# Nanobody replacements against an SH3 domain-binding glutamic acid-rich-like protein

The target is the SH3 domain-binding glutamic acid-rich-like protein from Percomorphaceae.

Target sequence: MSVVVFYSSVSGSLEVKKRQERIMSVLSSKKIKYRAVDITQNPEDKDLMRKIANNPKALPPQIANESTYCGDYEAFENAIEVEQLEEFLKL

The binder is a nanobody (VHH) with this starting sequence: QLQLVESGGGLVQAGGSLRLSCTASGSADYMGWFRQGPGKEREFVAVIFTGDGNIYYVDSVKGRFTISRDNAKNTLYLQMNSLKSEDTAVYYCAAMNFIERGLEYYWGKGTRVTVSS

Computed backbone of the complex, before any changes:
């Protein structure tokens, strides 16, 4: 089982960049193993993110466990707030 | 370094079926099929996650195409039924492995599928 964070290294806004950094920082600080996929490297990676999220308009960041969708940034922060991060990440 | 060999393409009438095969020299985190029609960009068709076996399809092929894998043979299949002229394309087998900050793609040479009316 592996948490996957789809992100964009070429962000159009500072807010998106901060959200992506926040997700990765939290996962690292809690010693949760994850893989990062920069969707700007290959056009196919954005398509994969959107298919996993079942949302053709999905934007980074998006979080999955292997191929099972977990949620976006707002869902991630809510999971932290309610102390259910492990359940959110399907760990 | 990962090598992929596709087979099974050909000429088929609309409404017909074809089965594509792809043999991989090793394992990958994701495997899938992409296609490139004349004058178009390469597009996603189907992907299977080798760990949990989850499968995703592009909407235009749902219900008509089935991806499957034989783990013992490192072979990926795409069963294509009810073929339409818009399915005409070169079909590429792809394997994807995680690297530090992305996915590394390995591509086969492609196999041509032509659907005639």
């Amino acid at each position: 089982m592996s948490v996957v964070v789809f992100y964009s290294s070429v962000s159009g806004s500072l807010e998106v960049k901060k959200r992506q950094e926040r997700i990765m920082s939290v996962l690292s600080s809690k010693k949760i193993k994850y893989r990062a996929v920069d969707i700007t490297q290959n056009p196919e990676d954005k398509d994969l993110m959107r298919k996993i999220a079942n949302n053709p308009k999905a934007l980074p960041p998006q979080i999955a466990n292997e191929s099972t969708y977990c949620g976006d940034y707002e869902a991630f922060e809510n999971a932290i707030e309610v102390e259910q991060l492990e359940e959110f990440l399907k760990l | 370094q990962l090598q992929l060999v596709e087979s099974g393409g050909g000429l088929v009438q609309a409404g017909g079926s074809l089965r594509l095969s792809c043999t991989a020299s090793g394992s990958a985190d994701y495997m899938g099929w992409f296609r490139q029609g004349p004058g178009k960009e390469r597009e996603f068709v189907a992907v299977i996650f080798t760990g949990d076996g989850n499968i995703y399809y592009v909407d235009s092929v749902k219900g008509r195409f089935t991806i499957s894998r034989d783990n013992a043979k490192n072979t990926l299949y795409l069963q294509m039924n009810s073929l339409k002229s818009e399915d005409t394309a070169v079909y590429y087998c792809a394997a994807m492995n995680f690297i530090e900050r992305g996915l590394e793609y390995y591509w086969g040479k492609g196999t041509r599928v032509t659907v005639s009316s």

The site spans target strands carrying V4, Y7 and R35 to V37, a helical stretch that includes E44, D45, L48, K51 and I52, and a loop containing E66 and S67. Numbering is sequential along each chain and follows no antibody scheme.

All structures and binding effects described here are computed predictions, and none has been measured. Each variant makes one or two replacements in the best binder so far, called the reference, and is compared with it.

## 1. F98W

Binder F98, in CDR3, rests against target V4, R35 and V37. With tryptophan here, predicted binding is reduced. The variant has no reliable pose, so its contacts are unknown, but the fused rings may be too bulky for this patch of strand surface.

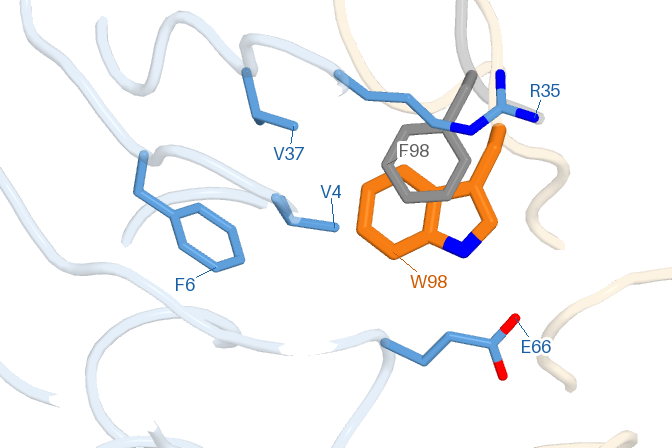
F98W near target V4, R35 and V37, with the old side chain gray, the new one orange and target residues blue. The close-ups each come from a single predicted structure, whose polar contacts are dashed; a bond that most other predictions lack is treated as absent in the text.

## 2. F49Q

Binder F49, in CDR2, lies against target E66 and S67. The glutamine variant is predicted to bind much more weakly and cannot be placed with confidence. A flexible, polar amide is probably a poor substitute for a flat ring covering this loop.

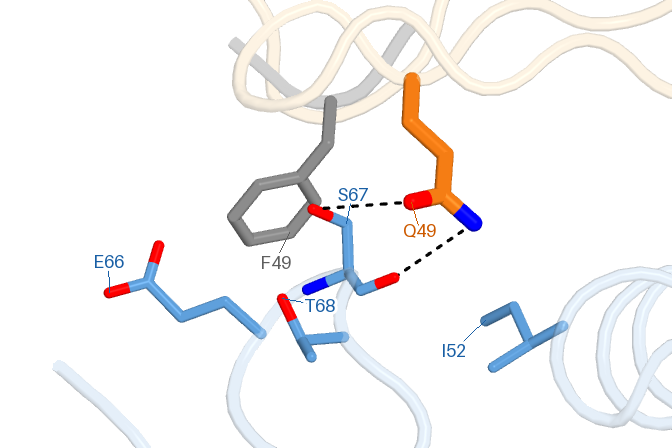
F49Q beside target I52, E66, S67 and T68.

## 3. D52K/L103N

In CDR2, binder D52 hydrogen-bonds to target S67 and sits near the like charge of target E66. In CDR3, L103 touches target V37 and makes a backbone hydrogen bond to target N42.

Predicted binding is greatly reduced, and no dependable pose emerges. Lysine might seem suited to an acidic neighbour, but any benefit could be outweighed by losing the S67 bond or the nonpolar cover on V37. The two effects cannot be separated.

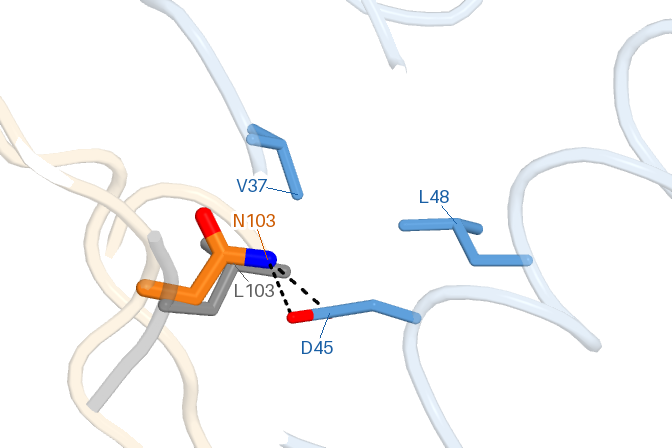
L103N with target V37, D45 and L48.

## 4. R101N/L103I

Binder R101, in CDR3, leans on target Y7, and its backbone hydrogen-bonds to target D38 and Q41. Binder L103 contacts target V37 and N42.

This variant is predicted to bind more weakly. Its placement is uncertain, so contacts offer no explanation. In this background, the pair may disturb the loop shape that supports those backbone bonds.

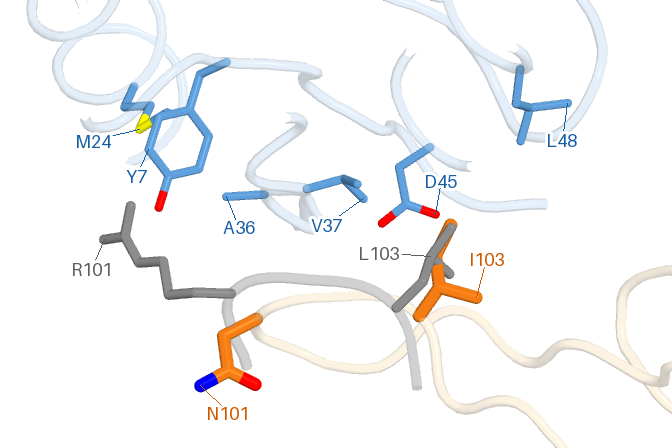
R101N/L103I among target Y7, M24, A36 and V37.

## 5. Y105K

Binder Y105, near the end of CDR3, lies against target N42, E44 and D45 and hydrogen-bonds to D45. Predicted binding is improved, and Y105K enters the reference.

K105 forms salt bridges with target E44 and D45, and matching these adjacent acids with a positive charge is the likely gain. The modelled loop also shifts: binder E100 gains a backbone bond to target A36, while binder R101 and L103 lose theirs to target D38 and N42. Binder D29 takes the place of D52 as the acid near target E66.

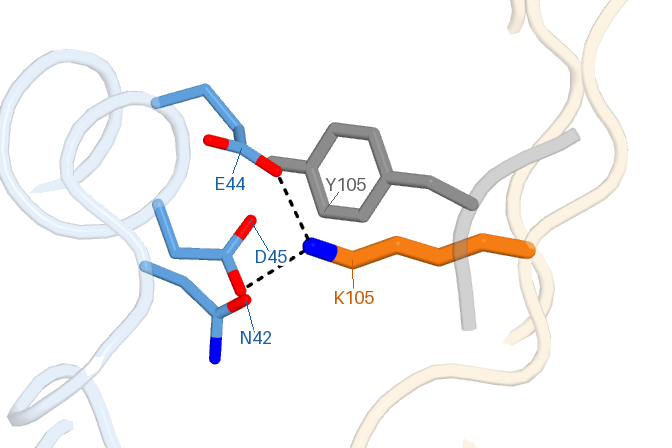
Y105K beside target N42, E44 and D45.

## 6. R101F/G102L

Binder R101 now rests on target A36, and its neighbour G102 pairs with the same residue through a backbone hydrogen bond. The double replacement sharply reduces predicted binding and leaves no trustworthy pose. Losing glycine is a plausible cause, since a side chain could obstruct the close approach of the two backbones, although this pair does not isolate it.

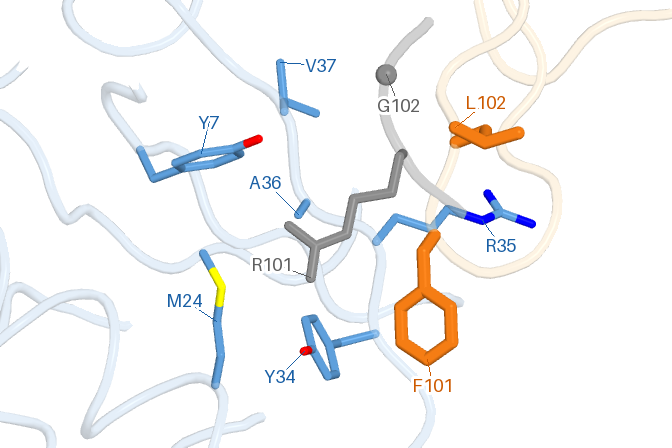
R101F/G102L near target Y7, M24 and Y34 to V37.

## 7. N54Y/L103A

Binder N54, in CDR2, touches and hydrogen-bonds to target S67, while binder L103 covers target V37. The variant is predicted to bind far more weakly, and its contacts cannot be assigned. Tyrosine may crowd the S67 loop, alanine may be too short to cover V37, or both may contribute.

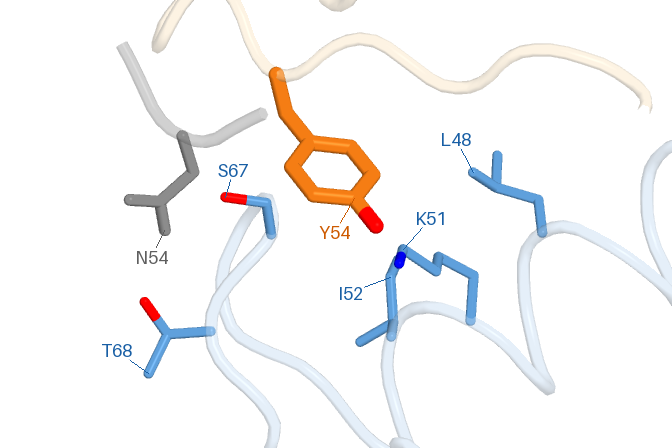
N54Y with target K51, I52, S67 and T68.

## 8. F98Y/R101W

Binder F98 sits on target V4, R35 and V37, with a backbone hydrogen bond to R35, and binder R101 contacts target A36. Together the replacements improve predicted binding, and both join Y105K in the reference.

Y98 keeps the three packing partners and reaches target E66, hydrogen-bonding to its backbone. W101 spreads across target Y7, M24 and A36. The added hydroxyl may anchor a ring that already fits, and the indole may bury more nonpolar surface, but neither can be credited alone.

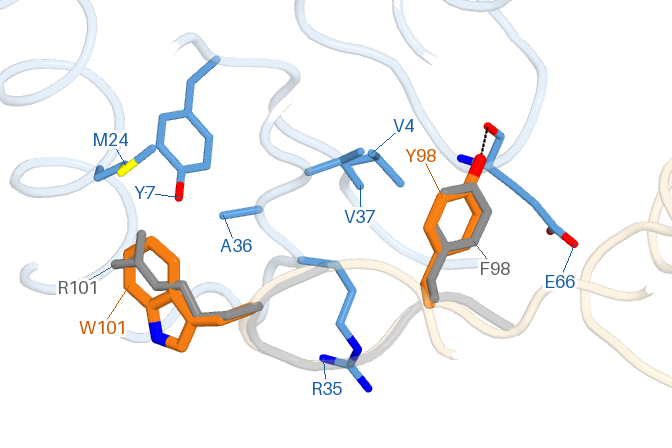
F98Y/R101W among target V4, Y7, M24, R35, A36, V37 and E66.

## 9. I99L/L103V

In CDR3, binder I99 only grazes target R35 and A36, and L103 lies on target V37. Predicted binding is essentially unchanged, so the reference is kept.

L99 remains peripheral, and V103 still meets target V37. Elsewhere, binder F49 gains contact with target L48, and binder N54 trades packing on target S67 for a hydrogen bond to T68. These conservative replacements seem to preserve the hydrophobic contact that matters.

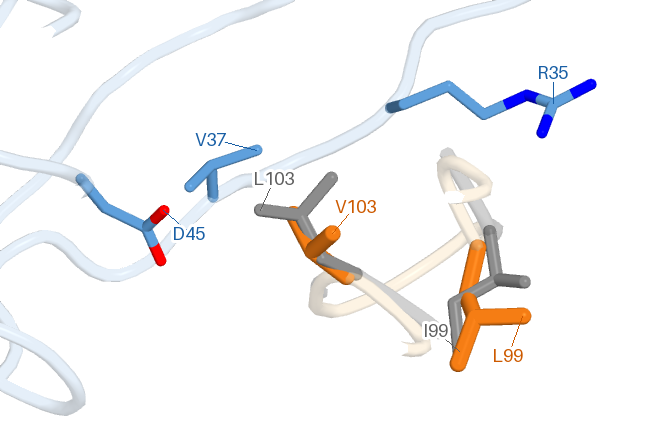
I99L/L103V near target R35, V37 and D45.

## 10. Y98W

Binder Y98 contacts target V4, R35, V37 and E66 and hydrogen-bonds to the E66 backbone. With tryptophan, the design is predicted to bind much more weakly.

W98 retains only V4 and R35 among those partners. Binder E100 also loses its backbone bond to target A36, and binder W101 comes away from target M24 and A36. The larger ring appears to displace the neighbouring loop, which fits the result of F98W.

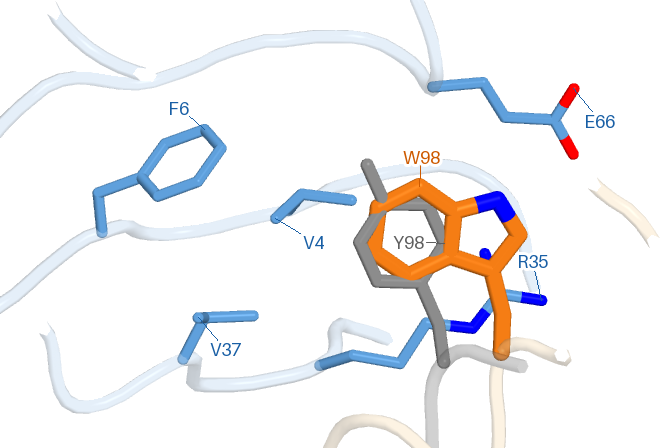
Y98W with target V4, F6, R35, V37 and E66.

## 11. E100S/K105S

Binder E100 pairs backbone to backbone with target A36, and binder K105 forms salt bridges with target E44 and D45. Serine at both positions reduces predicted binding.

S100 keeps the backbone bond, whereas S105 makes no lasting contact with the target. The lost salt bridges are the likelier cause, in line with variant 5, though a contribution from E100S cannot be excluded.

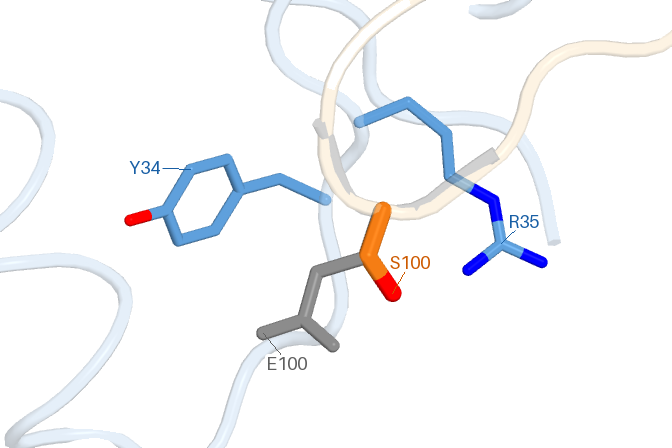
E100S beside target Y34 and R35.

## 12. D52N/Y98P

Binder D52 hydrogen-bonds to target S67, and binder Y98 links the target's strand surface to its E66 backbone. Predicted binding falls steeply, with no credible pose. D52N is the milder change chemically. Proline removes the aromatic ring and constrains the CDR3 backbone, making it the stronger suspect.

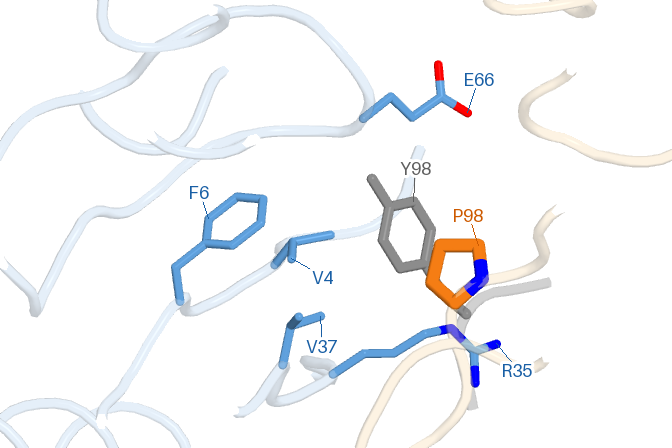
Y98P near target V4, F6, R35, V37 and E66.

## 13. W101N/L103I

Binder W101 covers target Y7, M24 and A36, and binder L103 touches target V37. Predicted binding is about the same, and neither replacement is carried forward.

N101 only brushes target A36, while I103 maintains the V37 contact. Binder F49, Y57 and K105 gain contacts with target L48, K51 and E44, respectively, and binder Y56 loses target L48. Either the indole contributes little or the gains offset its loss. The same two residues reduce predicted binding in variant 4, so the surrounding sequence seems to matter.

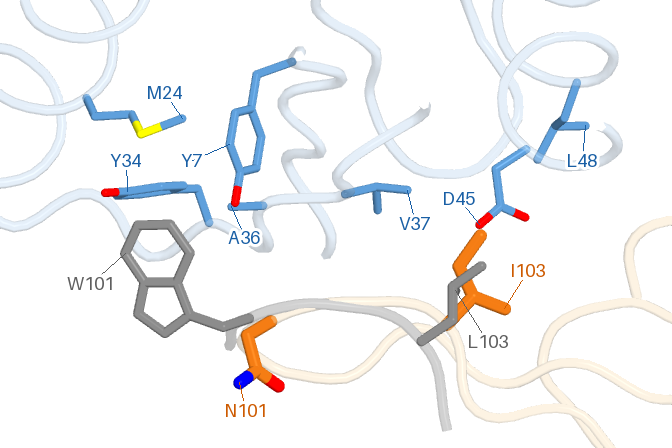
W101N/L103I among target Y7, M24, A36 and V37.

## 14. N54T/L103I

Binder N54 rests against target S67 and hydrogen-bonds to it, and binder L103 sits on target V37. This variant is predicted to bind more tightly and becomes the reference.

T54 and I103 keep those same contacts. Elsewhere, binder F49 meets target L48, the binder Y57 backbone bonds to target K51, and binder K105 settles against target E44. Binder Y56 and W101 lose target L48 and M24, respectively.

The same gains appear in variant 13, which shares L103I, so isoleucine may subtly reseat the binder. Its share of the improvement cannot be separated from that of threonine.

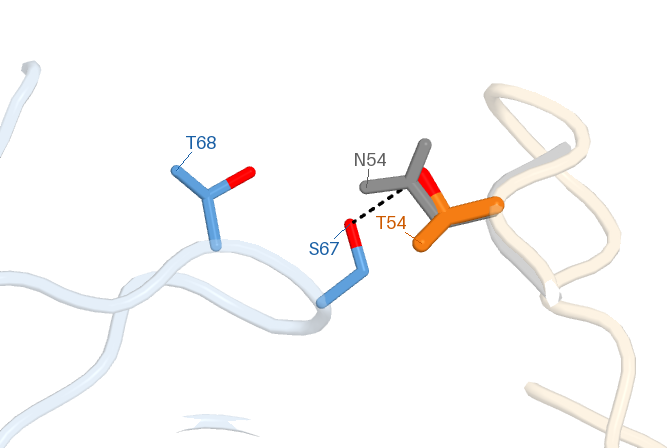
N54T beside target S67 and T68.

## 15. Y30L

Binder Y30, in CDR1, lies against target L48. Leucine reduces predicted binding. L30 still touches the same residue, so the contacts do not explain the drop, although the broad ring may fill this space better.

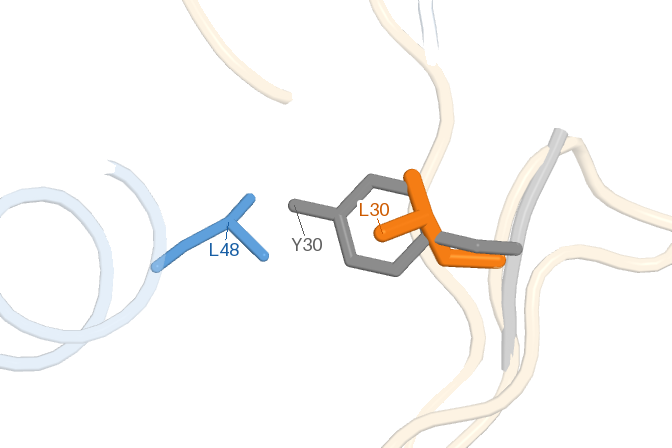
Y30L next to target L48.

## 16. V47M/Y98M

Binder V47, in the framework just before CDR2, has only glancing contact with target L48. Binder Y98 engages target V4, R35, V37 and E66.

Much weaker binding is predicted, and the pose is unresolved. Methionine at 98 offers neither a flat ring nor a hydroxyl, and a longer side chain at 47 could crowd its neighbours. Either could account for the loss.

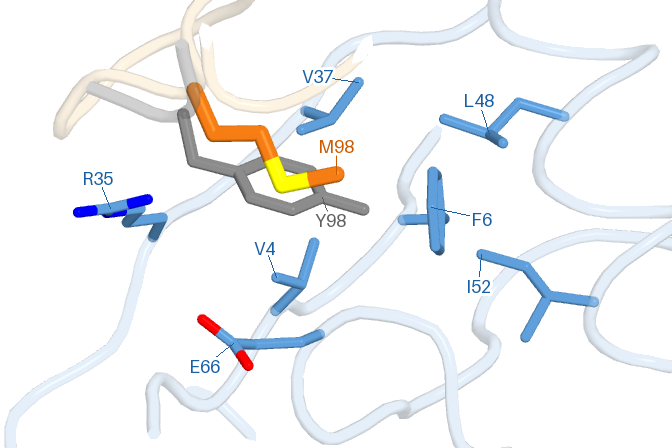
Y98M among target V4, F6, R35, V37 and E66.

## 17. I99V/G102R

Binder I99 skims target R35 and A36, while binder G102 hydrogen-bonds to the A36 backbone. Predicted binding is greatly reduced, and no reliable complex is obtained. Since position 99 accepts a conservative change in variant 9, suspicion falls on arginine, which may not fit where glycine approaches the strand.

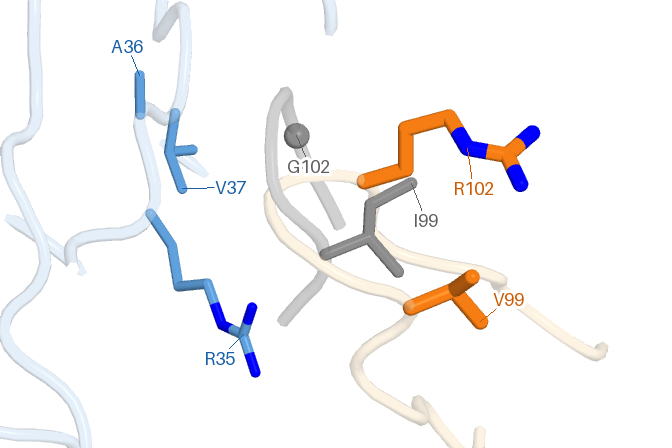
I99V/G102R laid onto the reference pose, with target R35, A36 and V37.

## 18. F49K/G102I

Binder F49 now contacts target L48, E66 and S67, and binder G102 pairs with target A36. The variant is predicted to bind far more weakly and has no convincing placement.

Lysine gives up the aromatic face, and branched isoleucine probably hinders backbone pairing. Both readings agree with earlier variants at these positions, but neither is isolated here.

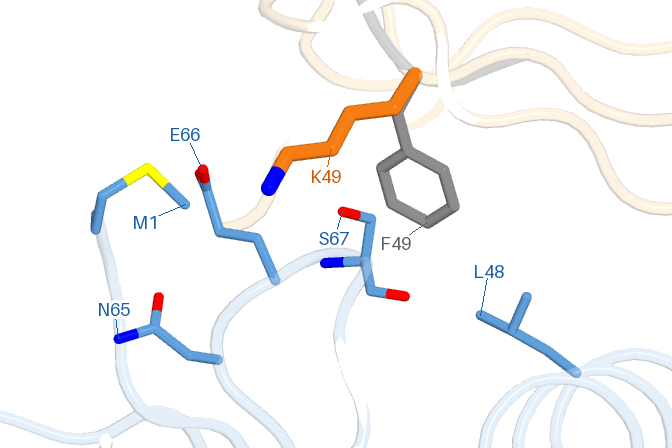
F49K laid onto the reference pose, near target L48, E66 and S67.

## 19. Y56L

Binder Y56, at the end of CDR2, rests on target K51 and I52 and hydrogen-bonds to the backbone of target S67. Predicted binding is reduced with leucine.

L56 makes only marginal contact with target L48, K51 and I52. Binder F49 loses target E66 and binder K105 loses its packing against target E44, although binder Y98 gains target L48. Tyrosine's reach and hydroxyl probably let it span helix and loop in a way that leucine cannot.

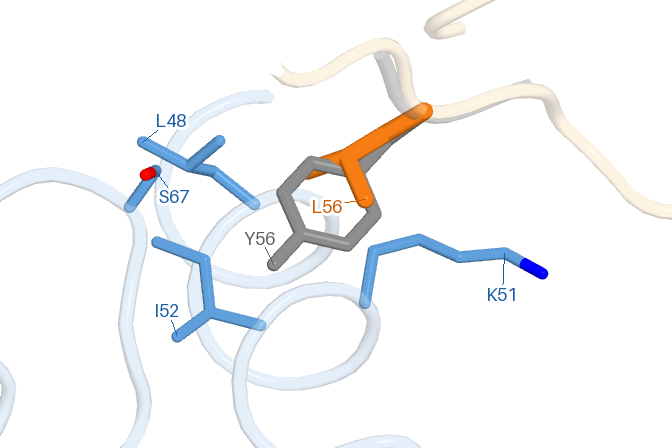
Y56L with target L48, K51, I52 and S67.

## The final design

The best design is variant 14, which carries N54T/F98Y/R101W/L103I/Y105K. It is predicted to bind much more tightly than the starting nanobody, and its interface is modelled with confidence.

Final sequence: QLQLVESGGGLVQAGGSLRLSCTASGSADYMGWFRQGPGKEREFVAVIFTGDGTIYYVDSVKGRFTISRDNAKNTLYLQMNSLKSEDTAVYYCAAMNYIEWGIEKYWGKGTRVTVSS

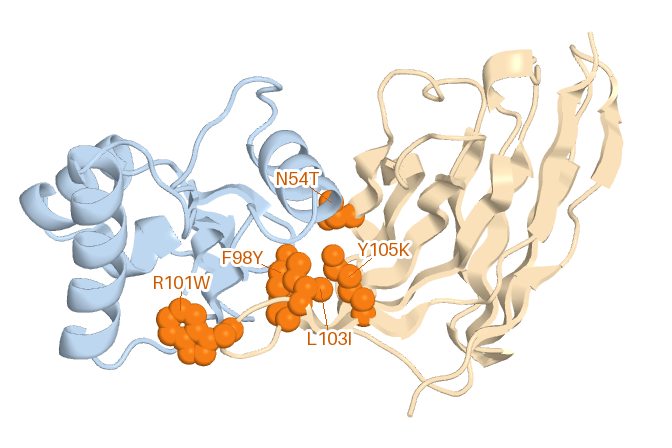
The whole final complex, with the target pale blue, the binder pale orange and side chains that differ from the start shown as orange spheres.

## What this target wants from a binder

Along the target's strands, the predictions favor a closely fitted CDR3. Binder position 98 suits a single aromatic ring over target V4, R35 and V37, with tyrosine also reaching the E66 backbone. Binder E100 and G102 pair with the backbone of target A36, and position 103 suits a branched hydrophobic residue on target V37. Binder positions 99 and 101 appear more forgiving, though tolerance at 101 may depend on context.

On the target's helix and loop, the predictions favor lysine at binder 105, facing target E44 and D45, and aromatic residues at binder 30, 49 and 56. Compact polar residues at binder 52 and 54 supply hydrogen bonds to target S67.

Single replacements argue against tryptophan at binder 98, glutamine at 49 and leucine at 30 or 56. Paired replacements suggest, less directly, avoiding bulk at 54 or 102, proline or methionine at 98, a tiny or polar residue at 103, and loss of the positive charge at 105.